The binding site on this DUF3298 domain-containing protein posed a problem of mixed chemistry. Its strands and neighbouring segments exposed several aromatic rings alongside closely spaced acidic and basic side chains. A binder, here a nanobody, had to cover the rings without burying charged or polar groups that had no partner.

Target sequence: MRLLKFAALGSLVVLLSACQSLFKPGLDDPLPTERLASEHLKPGCQGEQCPLVNIDTLKFPDEPQLDPIVERALLEMTRENNETPLPASLAAYERQFLDSAEPGWSSYLQAKVREQHDGLVIIELSSYLFTGGAHGMPGRGFINYDRRQHKVLSLQDMLVPGQEEAFWKQAELAHKAWLLANKLDQDADFQKTWPFQRTPHVALTFGAVTLKYDAYSIAPYSYAHPELKIPYPRLNGIVKPNLFPGRG

Starting nanobody: QVQLVETGGGLVQPGGSLRLSCTASGFSRFRLASNWVRQAPGKGLEWLSGISGRSGTTYYADSVKGRFTISRDNAKNTLYLQMNSLQPDDTAVYFCAKIIFDIPSPYLDDDDTIWGQGTQVTVSS

All structures and effects on binding were computed with a model, not measured. Residues are numbered sequentially along each chain, not by an antibody scheme. Each step was compared with the reference, the best design up to that point.

## Step 1: R54K + D102R + D109Y + D110L

With R54K + D102R + D109Y + D110L, the nanobody was far less likely to bind, by the model. In the reference, CDR2 Arg54 lay against target Phe130, and CDR3 Asp102 hydrogen-bonded to target Tyr128 and Tyr221. Further along CDR3, Asp109 sat near target Glu227, and Asp110 grazed target Lys112. The variant could not be placed reliably, so its contacts were unknown. A long, positive arginine may have fitted poorly by the two tyrosines, but no change was isolated. None was kept.

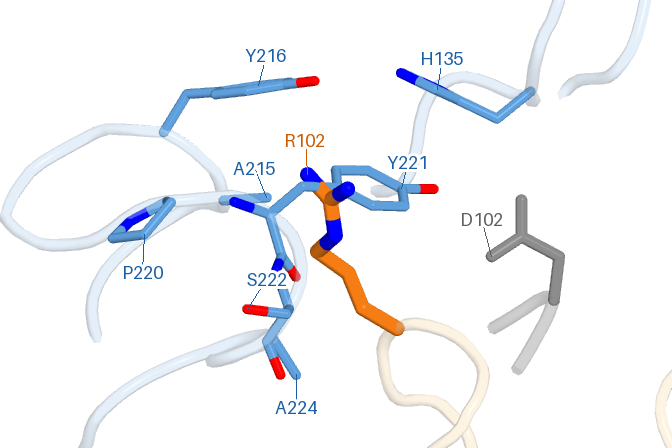
D102R laid onto the earlier design's pose, with the old side chain gray, the new one orange and target residues, including His135 and Tyr221, blue. Dashes in these pictures mark polar contacts in a single prediction; the description keeps to bonds found in a majority of the models.

## Step 2: R31S + F101I + D109E + I114E

The model judged R31S + F101I + D109E + I114E less likely to bind, and the reference stood. CDR1 Arg31 had hydrogen-bonded to the backbone of target Glu48 and Cys50, whereas the short serine found no lasting partner. In CDR3, Ile101 retained phenylalanine's contacts with target Pro138, Ala224 and His225 but lost Tyr221. Neither new glutamate engaged the target, and the pose shifted. The losses in either loop could have contributed.

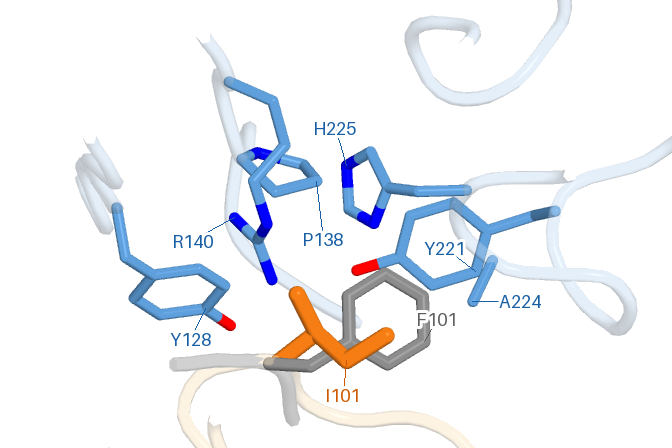
F101I near target Pro138, Tyr221, Ala224 and His225.

## Step 3: R29Q + D102M + D110N + I114Q

R29Q + D102M + D110N + I114Q made predicted binding far less likely and was dropped. No reliable pose emerged. Binder Arg29, Asp110 and Ile114 had only brushed the target, so suspicion fell on binder position 102, where methionine could not reproduce aspartate's hydrogen bonds. This remained an inference.

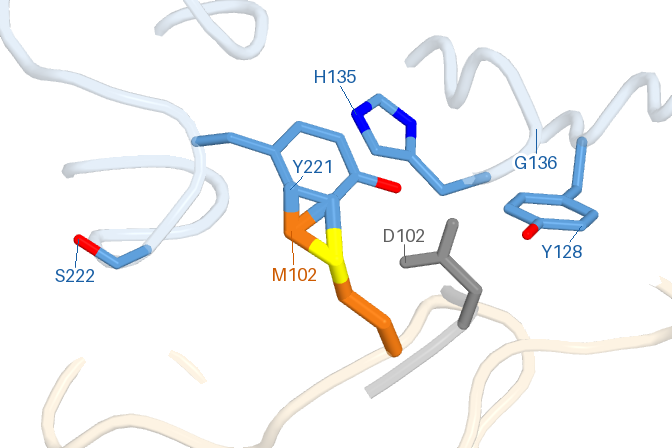
D102M beside target Tyr128, His135 and Tyr221.

## Step 4: F101Y

F101Y alone left the nanobody less likely to bind in the model and was not kept. The ring held its contacts and added a hydrogen bond to the backbone of target Tyr221. CDR1 contacts changed, however: Phe30 gained some, while Arg31 lost target Cys50 and Leu52, and Leu32 lost target Tyr108. The local gain may have been outweighed by a poorer fit in another loop.

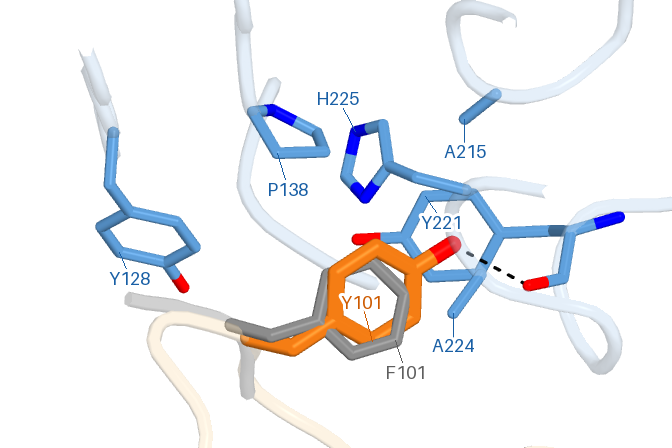
F101Y among target Pro138, Tyr221 and His225.

## Step 5: R31H

After R31H, the design was about as likely to bind as the reference, by the model. Histidine gave up arginine's bonds to the target backbone, but stayed against target Leu52, met Tyr108 and hydrogen-bonded to Ser106. One set of contacts apparently compensated for the other. The reference kept Arg31.

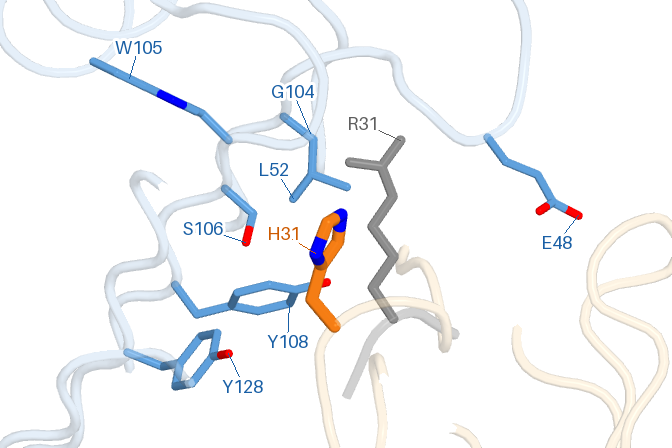
R31H with target Glu48, Leu52, Ser106 and Tyr108.

## Step 6: I114V

I114V left the modelled likelihood of binding essentially unchanged and was not adopted. At the end of CDR3, isoleucine had skimmed target Arg35, Asp56 and Gln110, and valine skimmed only Gln110. Trimming one carbon from so peripheral a residue probably cost little.

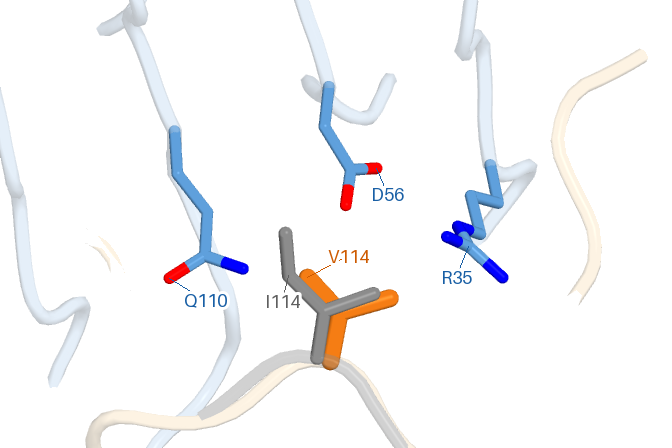
I114V near target Arg35, Asp56 and Gln110.

## Step 7: D111H

D111H made the nanobody more likely to bind, by the model, and gave the new reference. CDR3 Asp111 had formed a salt bridge with target Arg114, but also lay close to the negative target Glu124. Histidine, largely neutral, still rested against Arg114 without that repulsion. The relief plausibly outweighed the lost bridge. Elsewhere, binder Val2 and Arg31 gained contacts, while binder Asp112 lost its bridge to target Lys212.

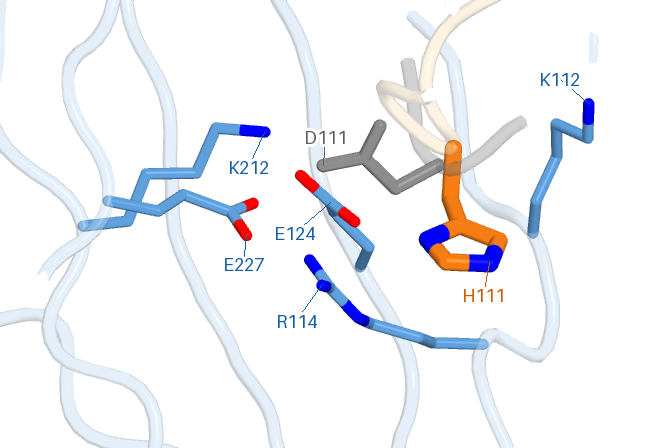
D111H beside target Lys112, Arg114 and Glu124.

## Step 8: S28T + F101D + Y107H + D112S

The model found S28T + F101D + Y107H + D112S far more likely to bind, and all four changes entered the reference. Where binder Phe101 had offered only packing, Asp101 hydrogen-bonded to target Tyr221 and His225, as binder Asp102 let go of Tyr221. Binder Ser112 exchanged a salt bridge with target Arg140 for a hydrogen bond, and its backbone bonded to target Gln110. Binder Asp110 took over the bridge.

Binder Thr28 lost a backbone bond to target Glu39, and His107 made no steady contact where tyrosine had made a faint one. Positions 101 and 112 thus seemed the likelier contributors, though their effects could not be separated.

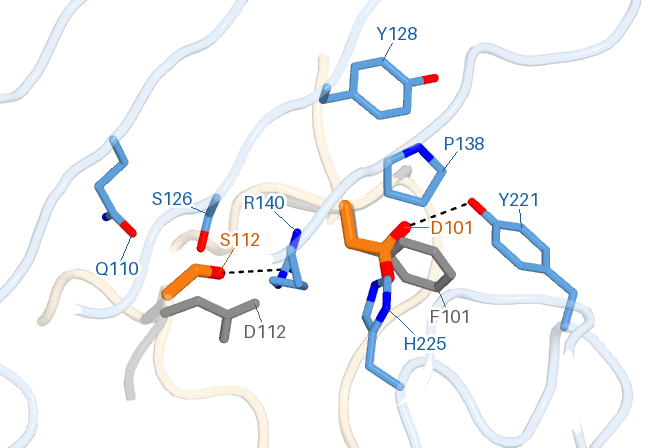
F101D and D112S with target Gln110, Arg140, Tyr221 and His225.

## Step 9: R31I + I100T + D102T + I114W

With R31I + I100T + D102T + I114W, computed binding became far less likely, so the reference stayed. CDR3 Ile100 had covered a strand surface formed by target Tyr108, Gln110, Ser126, Ser127 and Tyr128. The smaller, polar threonine made only a hydrogen bond to target Arg140. Binder Ile31 lost arginine's hydrogen bonds. New bonds from binder Thr102 to target Tyr128 and from binder Trp114 to target Asp56 apparently could not offset these losses.

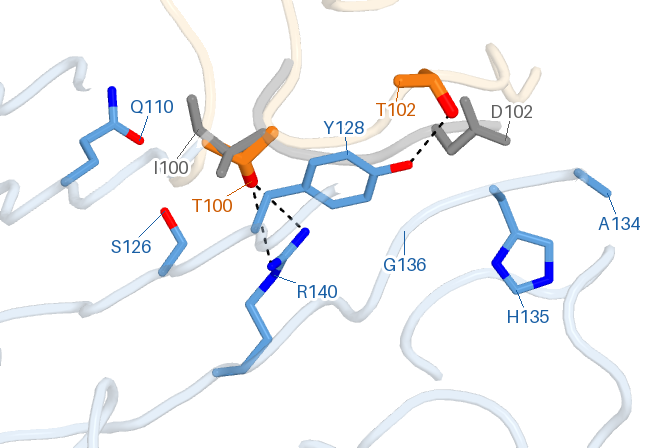
I100T and D102T near target Gln110, Ser126, Tyr128 and Arg140.

## Step 10: R29Y + S112M

R29Y + S112M was less likely to bind according to the model and was set aside. Binder Arg29 had lain along target Leu41 and Leu52, with a backbone bond to Glu39, and tyrosine kept none of this. Binder Met112 lost serine's hydrogen bonds to target Gln110 and Arg140, suggesting that a long nonpolar chain was ill suited to that polar spot.

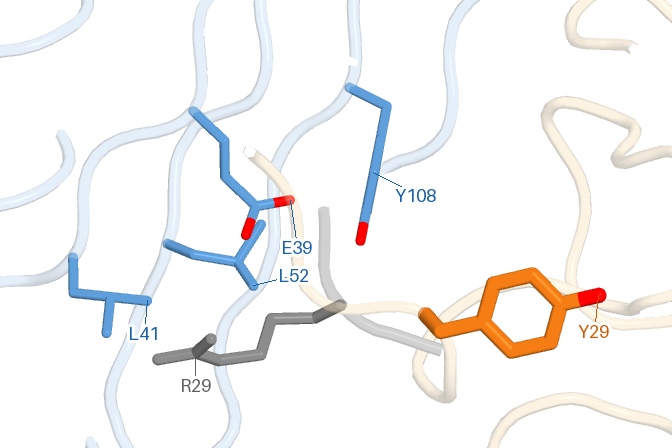
R29Y beside target Glu39, Leu41 and Leu52.

## Step 11: R54L + I100S + D101M + H111Q

By the model, R54L + I100S + D101M + H111Q was far less likely to bind, and the reference was retained. Binder Ser100, like threonine, bonded to target Arg140 but left the strand surface uncovered. Binder Met101 replaced hydrogen bonds to target Tyr221 and His225 with packing alone. Binder Leu54 lost bonds to the backbone of target Gly133 and Ala134, and Gln111 lost one to target Arg114. The repeated loss of packing at position 100 was a plausible cause among several.

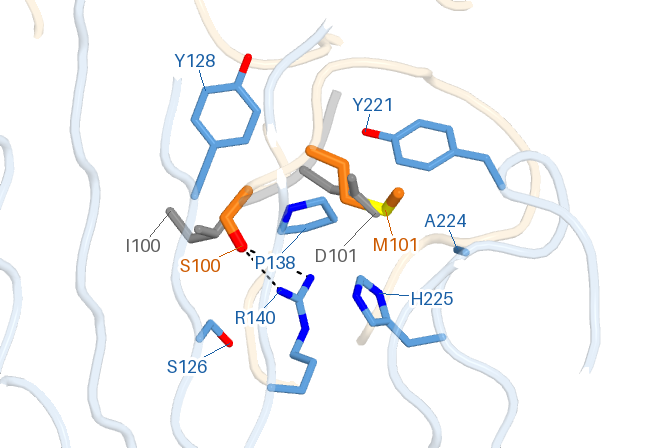
I100S and D101M with target Tyr128, Pro138, Arg140 and Tyr221.

## Step 12: R29L + D110V

R29L + D110V produced a design more likely to bind in the model, which became the reference. Neither new side chain held a steady contact. Binder Arg29's interactions disappeared, as did the bridge from binder Asp110 to target Arg140, so the local contacts did not explain the gain. The benefit may have been indirect: framework Asn74 gained a hydrogen bond to target Glu48, and in this design binder Asp109 paired with target Arg140 and Lys212.

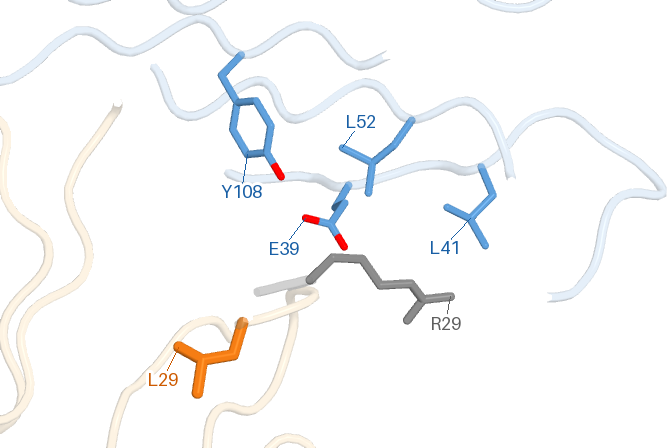
R29L near target Glu39, Leu41 and Leu52.

## Step 13: F27L + I100R + D101L + D109L

F27L + I100R + D101L + D109L left predicted binding far less likely and was discarded. Binder Arg100 formed a salt bridge with target Asp56 but lost Ser126, Ser127 and Arg140, and the pose moved. Binder Leu101 could not supply aspartate's hydrogen bond to target Tyr221, and Leu109 forfeited both salt bridges. CDR1 position 27 stayed marginal, so the CDR3 changes probably mattered more.

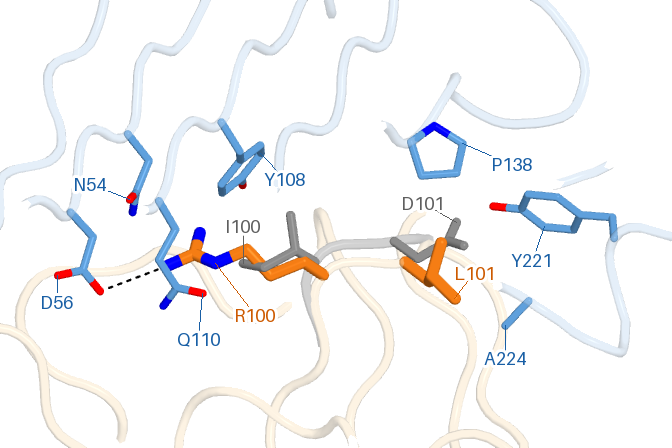
I100R and D101L among target Asp56, Gln110, Pro138 and Tyr221.

## Step 14: I99T + D101Y + H107F + S112D

The model rated I99T + D101Y + H107F + S112D less likely to bind, and the reference held. Binder position 99 remained out of steady contact, and Phe107 met target Tyr223 as histidine had in the reference. Binder Tyr101 lost target Tyr128 and Tyr221, although binder Asp102 bonded to both. Binder Asp112 bridged to target Arg140 but sat near Glu124, while binder Asp109 lost its own bridge to Arg140. The added acid may have brought repulsion with no net gain in pairing.

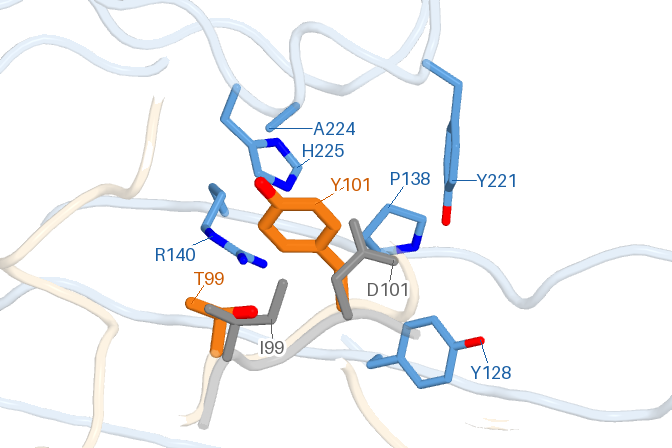
D101Y and I99T with target Tyr128, Pro138, Tyr221 and His225.

## The final design and what the target favored

The best design came from step 12 and carried S28T + R29L + F101D + Y107H + D110V + D111H + D112S. By the model, it was far more likely to bind than the start, and its interface was predicted with confidence.

Final nanobody: QVQLVETGGGLVQPGGSLRLSCTASGFTLFRLASNWVRQAPGKGLEWLSGISGRSGTTYYADSVKGRFTISRDNAKNTLYLQMNSLQPDDTAVYFCAKIIDDIPSPHLDVHSTIWGQGTQVTVSS

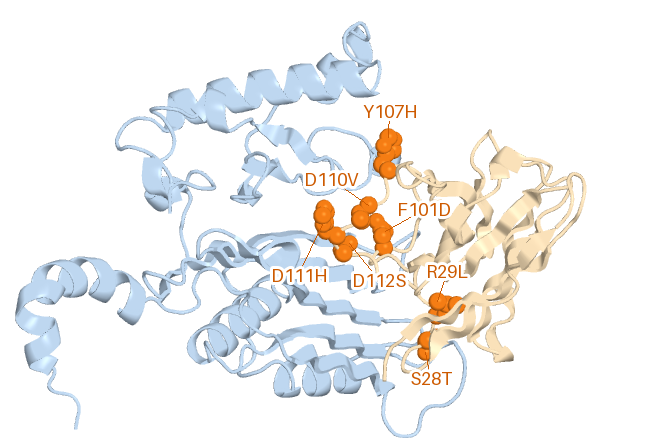
The whole final complex, with the target pale blue, the binder pale orange and side chains that differ from the start as orange spheres.

CDR3 carried most of the interface. The predictions favored nonpolar Ile100 against the target's strands, followed by Asp101, a short hydrogen-bond acceptor for target Tyr221, and Asp102 against target Tyr128. At the target's charged patch, they favored an acid at binder position 109 for target Arg140 and Lys212, with neutral polar residues, histidine and serine, at binder positions 111 and 112. In CDR1, Arg31 bonded to the target backbone, with histidine tolerated, and Leu32 covered target Tyr108 and Tyr128. CDR2 Arg54 rested on target Phe130.

The predictions disfavored designs with a polar or charged residue at binder position 100, a bulky or nonpolar one at 101, a replacement for Asp102, or an acid at 111 or 112 near target Glu124. Most of these preferences came from combined changes, so they applied more firmly to the combinations than to any one residue.